Reading a nanobody interface on a BON domain

An arginine stood on a helix of the target, its long, positively charged side chain reaching out beside small alanines and a leucine. Such a residue can pair with an acid, donate hydrogen bonds and offer a hydrocarbon stem for packing. The target was a BON domain-containing protein from Alienimonas, possibly just one domain of it, and the binder was a 116-residue nanobody.

Target sequence: MIANRYSLDGETSRPRQDAVRSAVNRLVRDRTGALLSDLRVDVAPEPTDEREFSVVLTGRCGTFYCKQLAGVAAMAAAPGGVVRNRIAVG

Starting nanobody: EVKLVESGGGLVQPGGSLRLSCAASGSISSLLIIGWYRQTPGKQRDLVADILGEDNTYYGDSVKGRFTISRDNTKNTVYLQMNSLKPEDTAVYYCYGFRGFNDDYWGQGTQVTVSS

Computed backbone of the complex, before any changes:
């Protein structure tokens, strides 16, 4: 079960996850600029449905507005994905 | 719903150039990302270059400065200009389009061989 899915899906689905991570990273940085520091973008299959994926944002910014900007940018760059915005404010 | 067809591969000597084309059956403007991956036997596909939106380009470290990606929306085509080719650039090159997580497309691949 797991081995069969990962042996086939792993090779073809890694470029998809890399594409999402790249797009989210580039668009979030474009929209937030220097307001957001230490941005990390993690993409993984959603734990409850392997056909979905999640995008987890971590980083630091000084305002909730910046955190919200990052989340909106990530959603635009990850159509069909779940965005979990864990950027720290303060 | 989008079909991608690569062309322009072939055999070339080290130091030479090739231009790959990827023609799309649908509008490439609907794709969030369009670009190129390459694969050698026994390895996973590696990102060579892509375009996010209209003009946000990315290049892998091993090709930066030697390869140029461009797009022509009126021809629904993306190009990869490959200069100063090295034997390690030998691979099957795949066009890749991404609109969403379950809405992405691969071409069939075109072989590039760099050898004397």
């Amino acid at each position: 079960m797991i081995a069969n899915r990962y042996s086939l899906d792993g090779e073809t689905s890694r470029p998809r996850q890399d594409a999402v991570r790249s797009a989210v990273n580039r668009l979030v940085r474009d929209r937030t600029g220097a307001l957001l520091s230490d941005l990390r973008v993690d993409v993984a299959p959603e734990p409850t449905d392997e056909r979905e994926f999640s995008v987890v944002l971590t980083g630091r910014c000084g305002t909730f507005y910046c955190k919200q900007l990052a989340g909106v940018a990530a959603m635009a760059a990850a159509p069909g994905g779940v965005v979990r915005n864990r950027i720290a404010v303060g | 719903e989008v079909k991608l067809v690569e062309s322009g591969g072939g055999l070339v000597q080290p130091g030479g150039s090739l231009r790959l084309s990827c023609a799309a059956s649908g509008s490439i403007s609907s794709l969030l990302i369009i670009g190129w991956y390459r694969q050698t036997p026994g390895k996973q596909r590696d990102l060579v270059a892509d375009i996010l939106g209209e003009d946000n380009t990315y290049y892998g470290d091993s090709v930066k400065g030697r390869f140029t990606i461009s797009r022509d929306n009126t021809k629904n085509t993306v190009y990869l200009q490959m200069n100063s080719l090295k034997p390690e650039d030998t691979a099957v090159y795949y066009c890749y389009g991404f609109r969403g997580f379950n809405d992405d497309y691969w071409g069939q691949g075109t072989q590039v061989t760099v050898s004397s």

All structures and binding outcomes here were computed predictions, and none was measured. Residues are numbered sequentially along each chain, without an antibody numbering scheme.

That arginine was the target's Arg26, and at the start it met the nanobody's CDR2 loop. Earlier along the same helix, the target's Arg16 met CDR3, while Ala19, Val20 and Ala23 formed a nonpolar stretch between the two. A script chose the mutations, and each variant was built on and compared with the incumbent, the best design up to that point.

The first variant was F101P, in CDR3. Phe101 packed against the target's Arg16 and Phe53, and its backbone hydrogen-bonded to that of Pro79. The calculation strongly disfavored the mutation, and no reliable pose emerged. Proline lacks both the aromatic ring and the backbone NH, and it constrains the loop, so any of these changes could have been responsible.

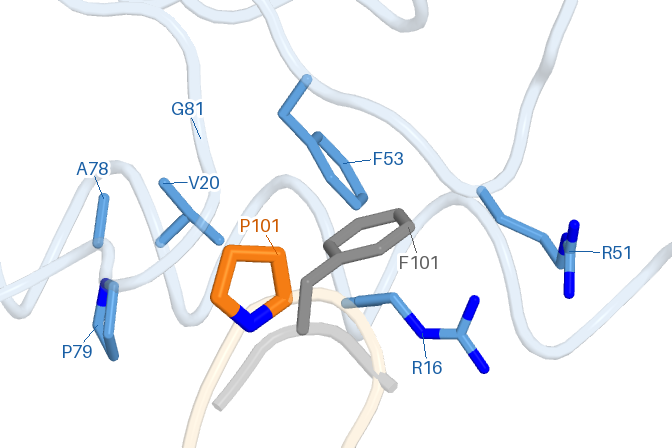
F101P near target Arg16, Phe53 and Pro79, with the old side chain in gray, the new one in orange and target residues in blue. Throughout, dashed lines are the polar contacts of just the one model drawn; the description keeps to bonds found in a majority of the models.

Y58N replaced a CDR2 tyrosine that only grazed the target's Arg26. Predicted binding was much stronger, and this variant became the incumbent. Asn58 packed against Arg26, the pose shifted, and the nanobody's Tyr37 lost its hydrogen bond to the backbone of target Pro15. The smaller side chain may have let CDR2 settle better around the arginine, although the shift makes a purely local explanation uncertain.

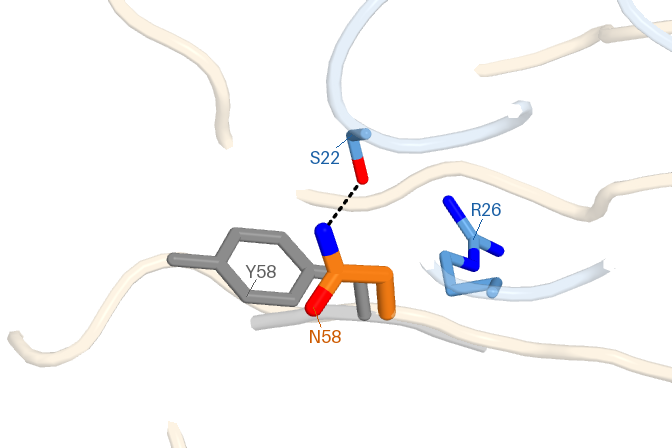
Y58N with target Ser22 and Arg26.

In CDR3, D104N changed an aspartate that packed against the target's Arg16 and formed a salt bridge with it. The variant ranked far worse and could not be placed on the target with confidence. Asparagine has nearly the shape of aspartate but no charge, which suggested that a negative charge mattered beside this arginine.

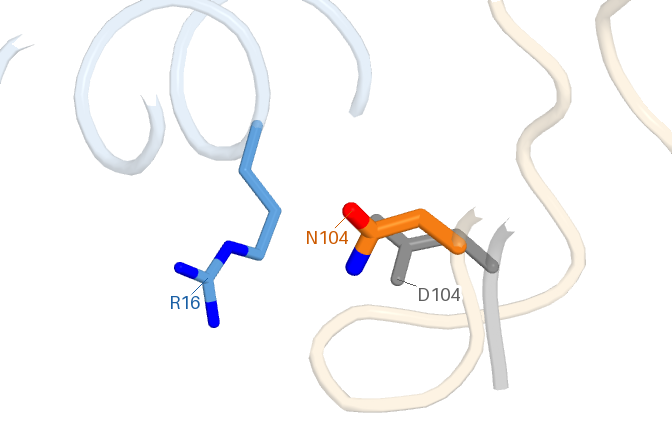
D104N beside target Arg16.

Next came F98L, at a CDR3 phenylalanine resting on the target's Val20. The mutation was predicted to improve binding and was carried forward. Leu98 reached both Ala19 and Val20. The nanobody's Leu32 gained contact with target Ala23 and its Tyr96 with Ala19, while its Phe101 stopped packing on Arg16. A smaller, more flexible hydrophobic group probably fitted this helix face better and let its neighbors approach.

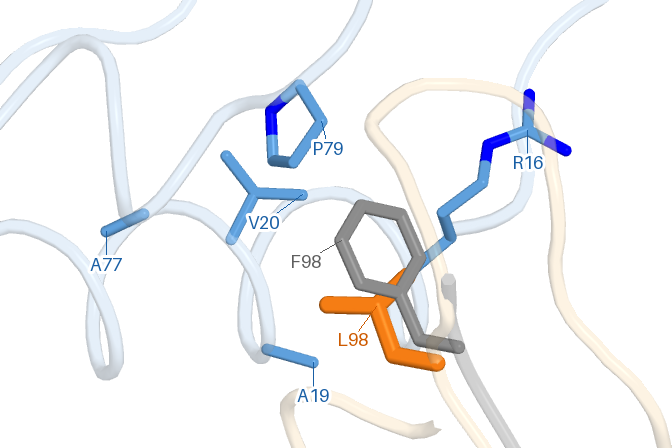
F98L among target Arg16, Ala19 and Val20.

In CDR1, Leu32 now lay against the target's Ala23 and Ala77, and L32I moved the branch in its side chain nearer the backbone. This variant scored above the incumbent and replaced it. Ile32 packed on Ala77 and Pro79. Elsewhere, the nanobody's Leu52 reached target Leu27 and the backbone of Phe101 gained a hydrogen bond to Arg16, though Ile33 lost touch with Ala19. Since the two side chains have the same size and similar hydrophobicity, the gain probably came from shape.

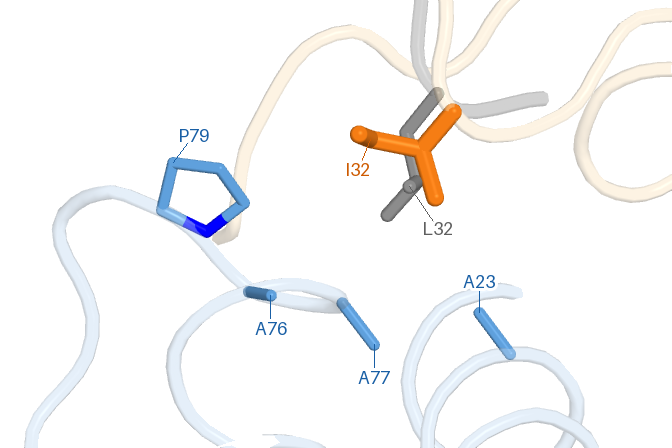
L32I with target Ala23, Ala76, Ala77 and Pro79.

D104Q was made in an incumbent that carried Y58N, F98L and L32I. Here Asp104 still packed on the target's Arg16, but without a steady salt bridge. The variant ranked worse. Gln104 kept the packing and hydrogen-bonded to the backbone of target Thr12, while the nanobody's Phe101 gained contact with Gly80 and lost its hydrogen bond to Arg16. The new bond apparently did not make up for removing the charge.

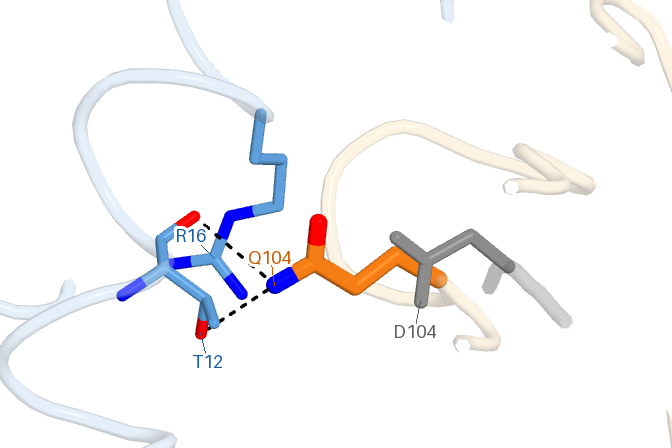
D104Q with target Thr12 and Arg16.

In CDR2, Asp50 formed a salt bridge with the target's Arg26, and D50Y put an aromatic ring in its place. Predicted binding was far weaker, with no dependable pose. Tyrosine removed the charge and added bulk at once, and this variant alone could not separate the two effects.

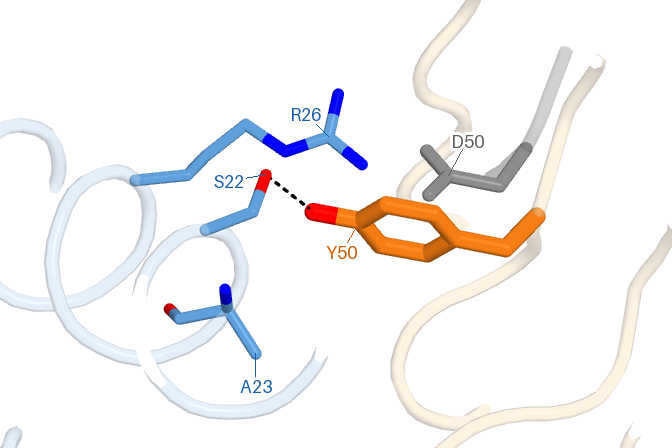
D50Y near target Ser22, Ala23 and Arg26.

T57N exchanged one small polar residue for another in CDR2, where Thr57 made only slight contact with the target's Arg26. The ranking hardly moved, so the incumbent stayed. Asn57 was just as marginal a partner for the arginine, consistent with a position at the edge of the interface.

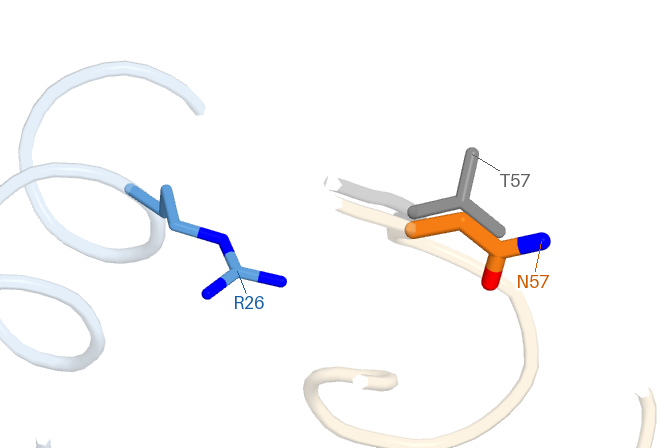
T57N beside target Arg26.

The CDR1 residue Ile33 packed on the target's Ala23, and I33W turned it into tryptophan. The mutation was predicted to impair binding severely. Trp33 touched both Ala19 and Ala23, but the nanobody's Ile32 left target Pro79, and framework Gln44 lost its hydrogen bond to Arg14. The large ring probably acted as a wedge, widening its own contact at the expense of the fit elsewhere.

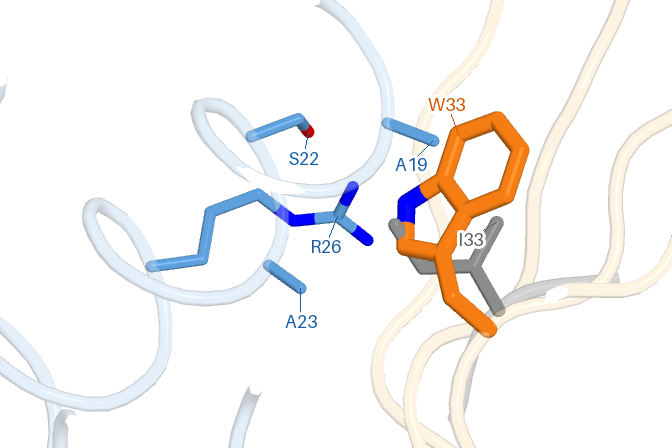
I33W against target Ala19, Ser22, Ala23 and Arg26.

L52R altered a CDR2 leucine that lay across the target's Ala23, Arg26 and Leu27. It scored far below the incumbent, and the complex had no trustworthy arrangement. A likely reason is that it placed a positive charge next to Arg26, on a patch where leucine had supplied nonpolar packing.

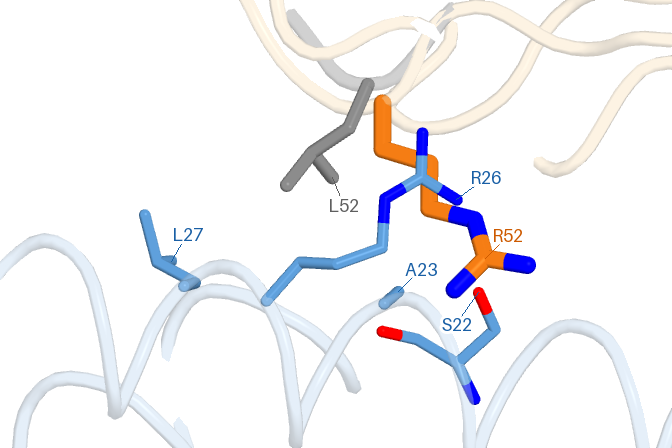
L52R laid onto the earlier design's pose, with target Ala23, Arg26 and Leu27.

At the base of CDR3, Tyr96 packed on the target's Ala19, and Y96N shortened it to an amide. This was heavily disfavored by the calculation. Asn96 held no lasting contact with the target, and the nanobody's Ile33 and Leu52 lost their packing on Ala23 and Leu27, respectively, although Asp104 regained its salt bridge with Arg16. Asparagine was probably too short to support the helix as tyrosine had.

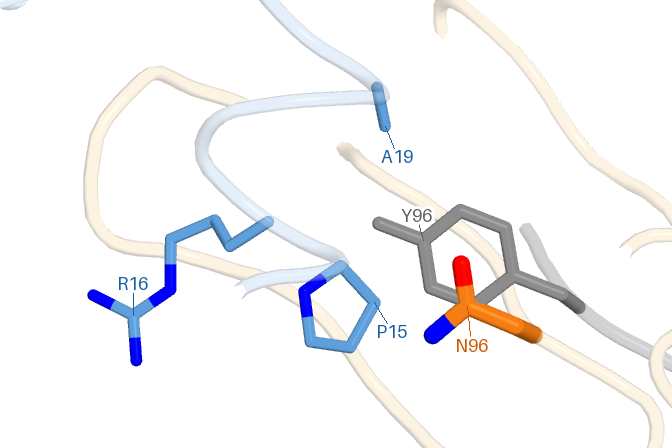
Y96N near target Pro15, Arg16 and Ala19.

D50N returned to the aspartate paired with the target's Arg26, this time keeping its size and removing its charge. The variant ranked far worse and yielded no reliable pose. Since a close mimic of aspartate fared poorly just as tyrosine had, the lost salt bridge was the simplest explanation for both.

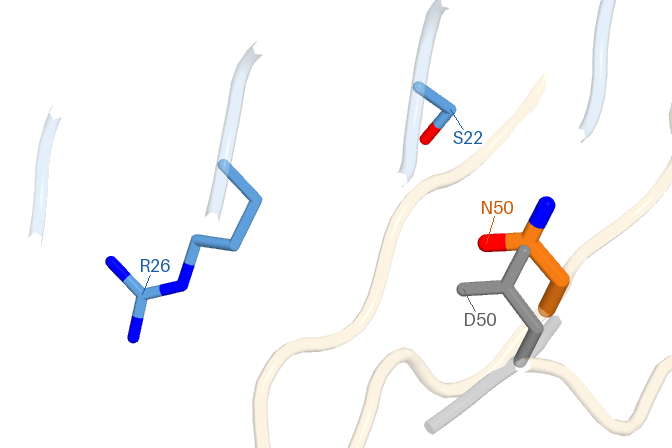
D50N with target Ser22 and Arg26.

I32T put a smaller, hydroxyl-bearing residue where Ile32 packed on the target's Ala77 and Pro79. Predicted binding became much weaker. Thr32 stayed on Ala77 and hydrogen-bonded to its backbone, but no longer reached Pro79. The nanobody's Phe101 lost contact with target Val43, Phe53 and Ser54, while Ile33 picked up Ala19 and Leu98 picked up Arg16. Threonine branches where isoleucine does, so this position seemed to need nonpolar bulk as well as shape, perhaps partly to keep CDR3 seated.

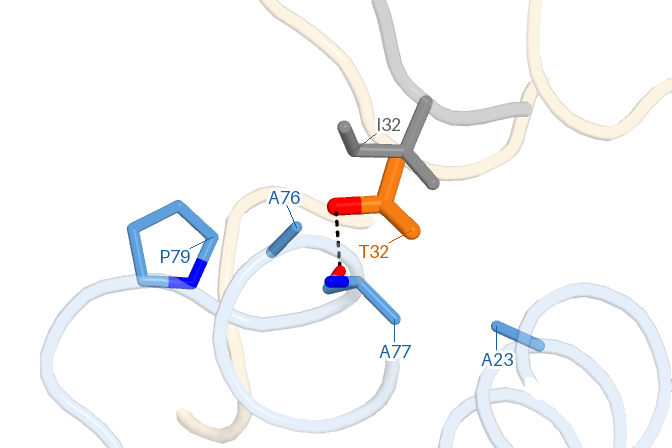
I32T with target Ala23, Ala76, Ala77 and Pro79.

With I33L, the isoleucine on the target's Ala23 became its isomer. The calculation rated the two designs about equally, and Ile33 was retained. Leu33 only brushed Ala19, Ala23 and Arg26. An aliphatic side chain of this size appeared acceptable even without close packing.

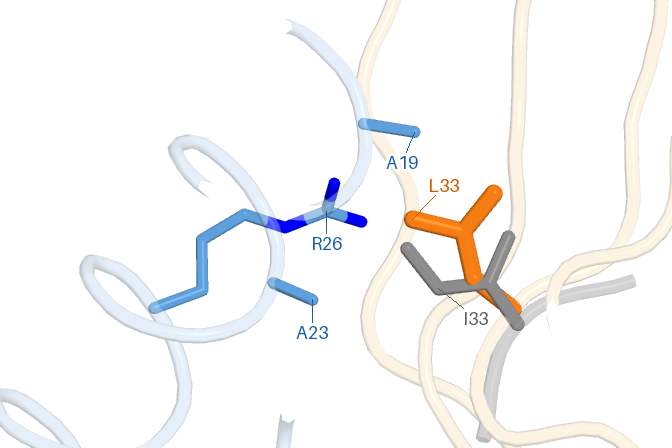
I33L near target Ala19, Ala23 and Arg26.

I33F placed a phenyl ring at the same position, again replacing the isoleucine that touched target Ala23. The variant scored far below the incumbent. Phe33 packed on Ala19 instead, and the nanobody's Leu52 and Phe101 lost contact with Leu27 and Ser54, respectively, while Asp104 formed its salt bridge with Arg16. Together with the tryptophan and leucine results, this suggested too little room for an aromatic ring.

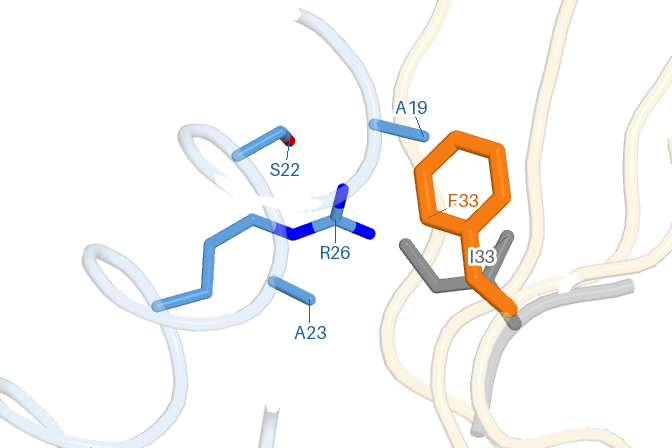
I33F against target Ala19, Ser22, Ala23 and Arg26.

D104G removed the CDR3 side chain that packed on the target's Arg16. It was predicted to impair binding greatly. Gly104 scarcely met the arginine, while the nanobody's Ile33 gained contact with Ala19. Glycine may also have loosened the loop, but all the replacements at position 104 lacked the negative charge, making that the likeliest common cause.

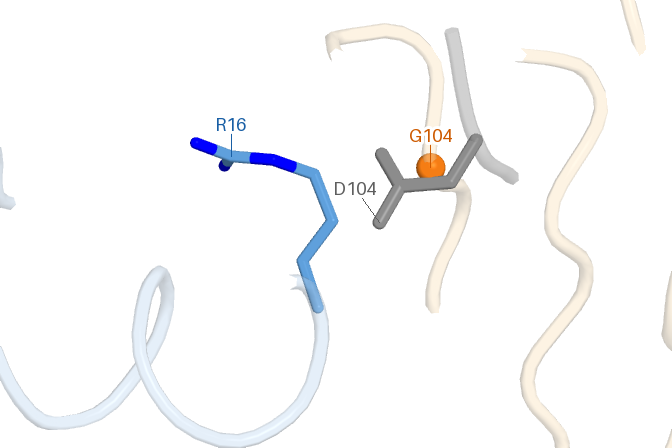
D104G beside target Arg16.

One residue away, Asp103 had only a glancing contact with the target's Arg16, and D103E lengthened it by a methylene group. Predicted binding was essentially unchanged, and the mutation was not kept. Glu103 likewise stayed on the fringe of Arg16. Length seemed to matter little here, and because both residues are acidic, the need for charge went untested.

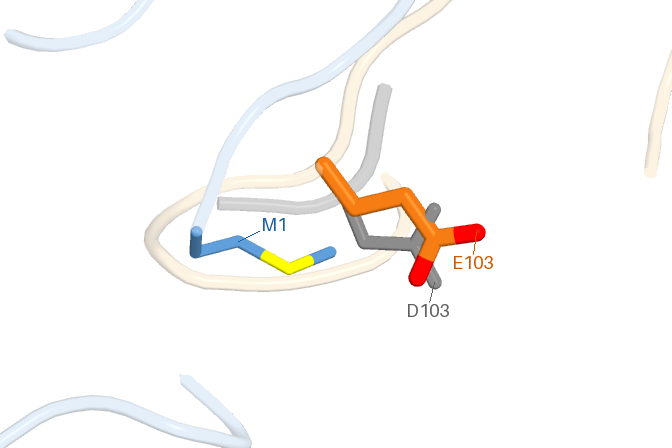
D103E with target Met1.

Y96W enlarged the CDR3 ring that rested on the target's Ala19. The variant ranked far worse. Trp96 still packed on Ala19, but the nanobody's Leu98 lost that contact, Ile33 lost Ala23 and Leu52 lost Leu27. The salt bridge between Asp104 and Arg16 reappeared without rescuing the design. Smaller and larger replacements had both disturbed packing along the helix, so tyrosine probably provided the spacing its neighbors needed.

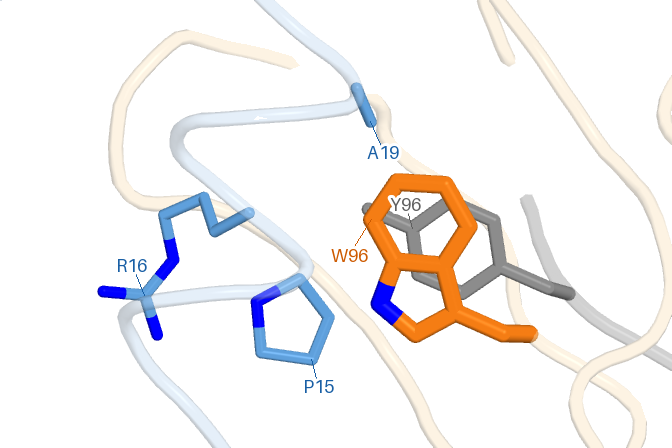
Y96W near target Pro15, Arg16 and Ala19.

The best design overall carried Y58N, F98L and L32I. It ranked far better than the starting nanobody, and its interface was predicted with confidence.

Final nanobody: EVKLVESGGGLVQPGGSLRLSCAASGSISSLIIIGWYRQTPGKQRDLVADILGEDNTNYGDSVKGRFTISRDNTKNTVYLQMNSLKPEDTAVYYCYGLRGFNDDYWGQGTQVTVSS

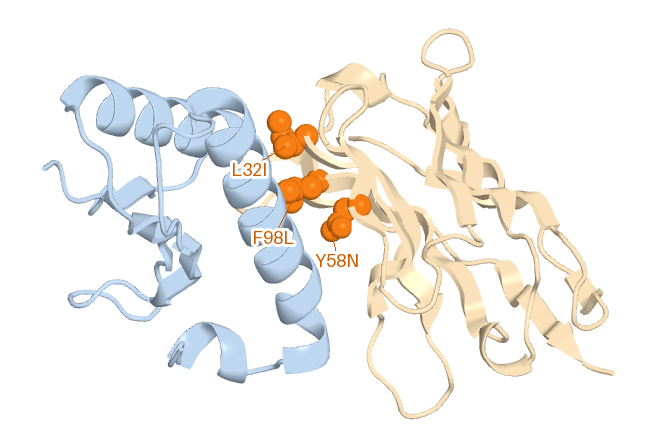
The whole final complex, with the target in pale blue, the nanobody in pale orange and the side chains that differ from the start as orange spheres.

For this target, the predictions favored an acidic partner for each of the two main arginines: the nanobody's Asp50 at Arg26 and its Asp104 near Arg16. Around Arg26, they also favored nonpolar Leu52, which extended to Ala23 and Leu27, and the compact Asn58 over tyrosine. The nanobody's Asn56 hydrogen-bonded to Arg26, and its framework residues Gln44 and Trp106 met Arg14 and Pro15, but these three were never varied.

Along the target's Ala19, Val20 and Ala23, the predictions favored closely sized side chains from the binder: tyrosine at 96, leucine at 98, and isoleucine or leucine at 33. Isoleucine at 32 suited target Ala77 and Pro79. The nanobody's Phe101 occupied a largely nonpolar site that included target Val20, Val43, Phe53, Val55 and Ala78, with backbone hydrogen bonds to Arg16 and Pro79, though it was compared only with proline. Binder positions 57 and 103 tolerated conservative changes.

The calculation disfavored neutralizing Asp50 or Asp104, a positive charge at 52, aromatic rings at 33, a small polar residue at 32, a much smaller or larger residue at 96, and proline at 101. An added hydrogen bond or salt bridge did not improve predicted binding when the surrounding nonpolar packing was lost.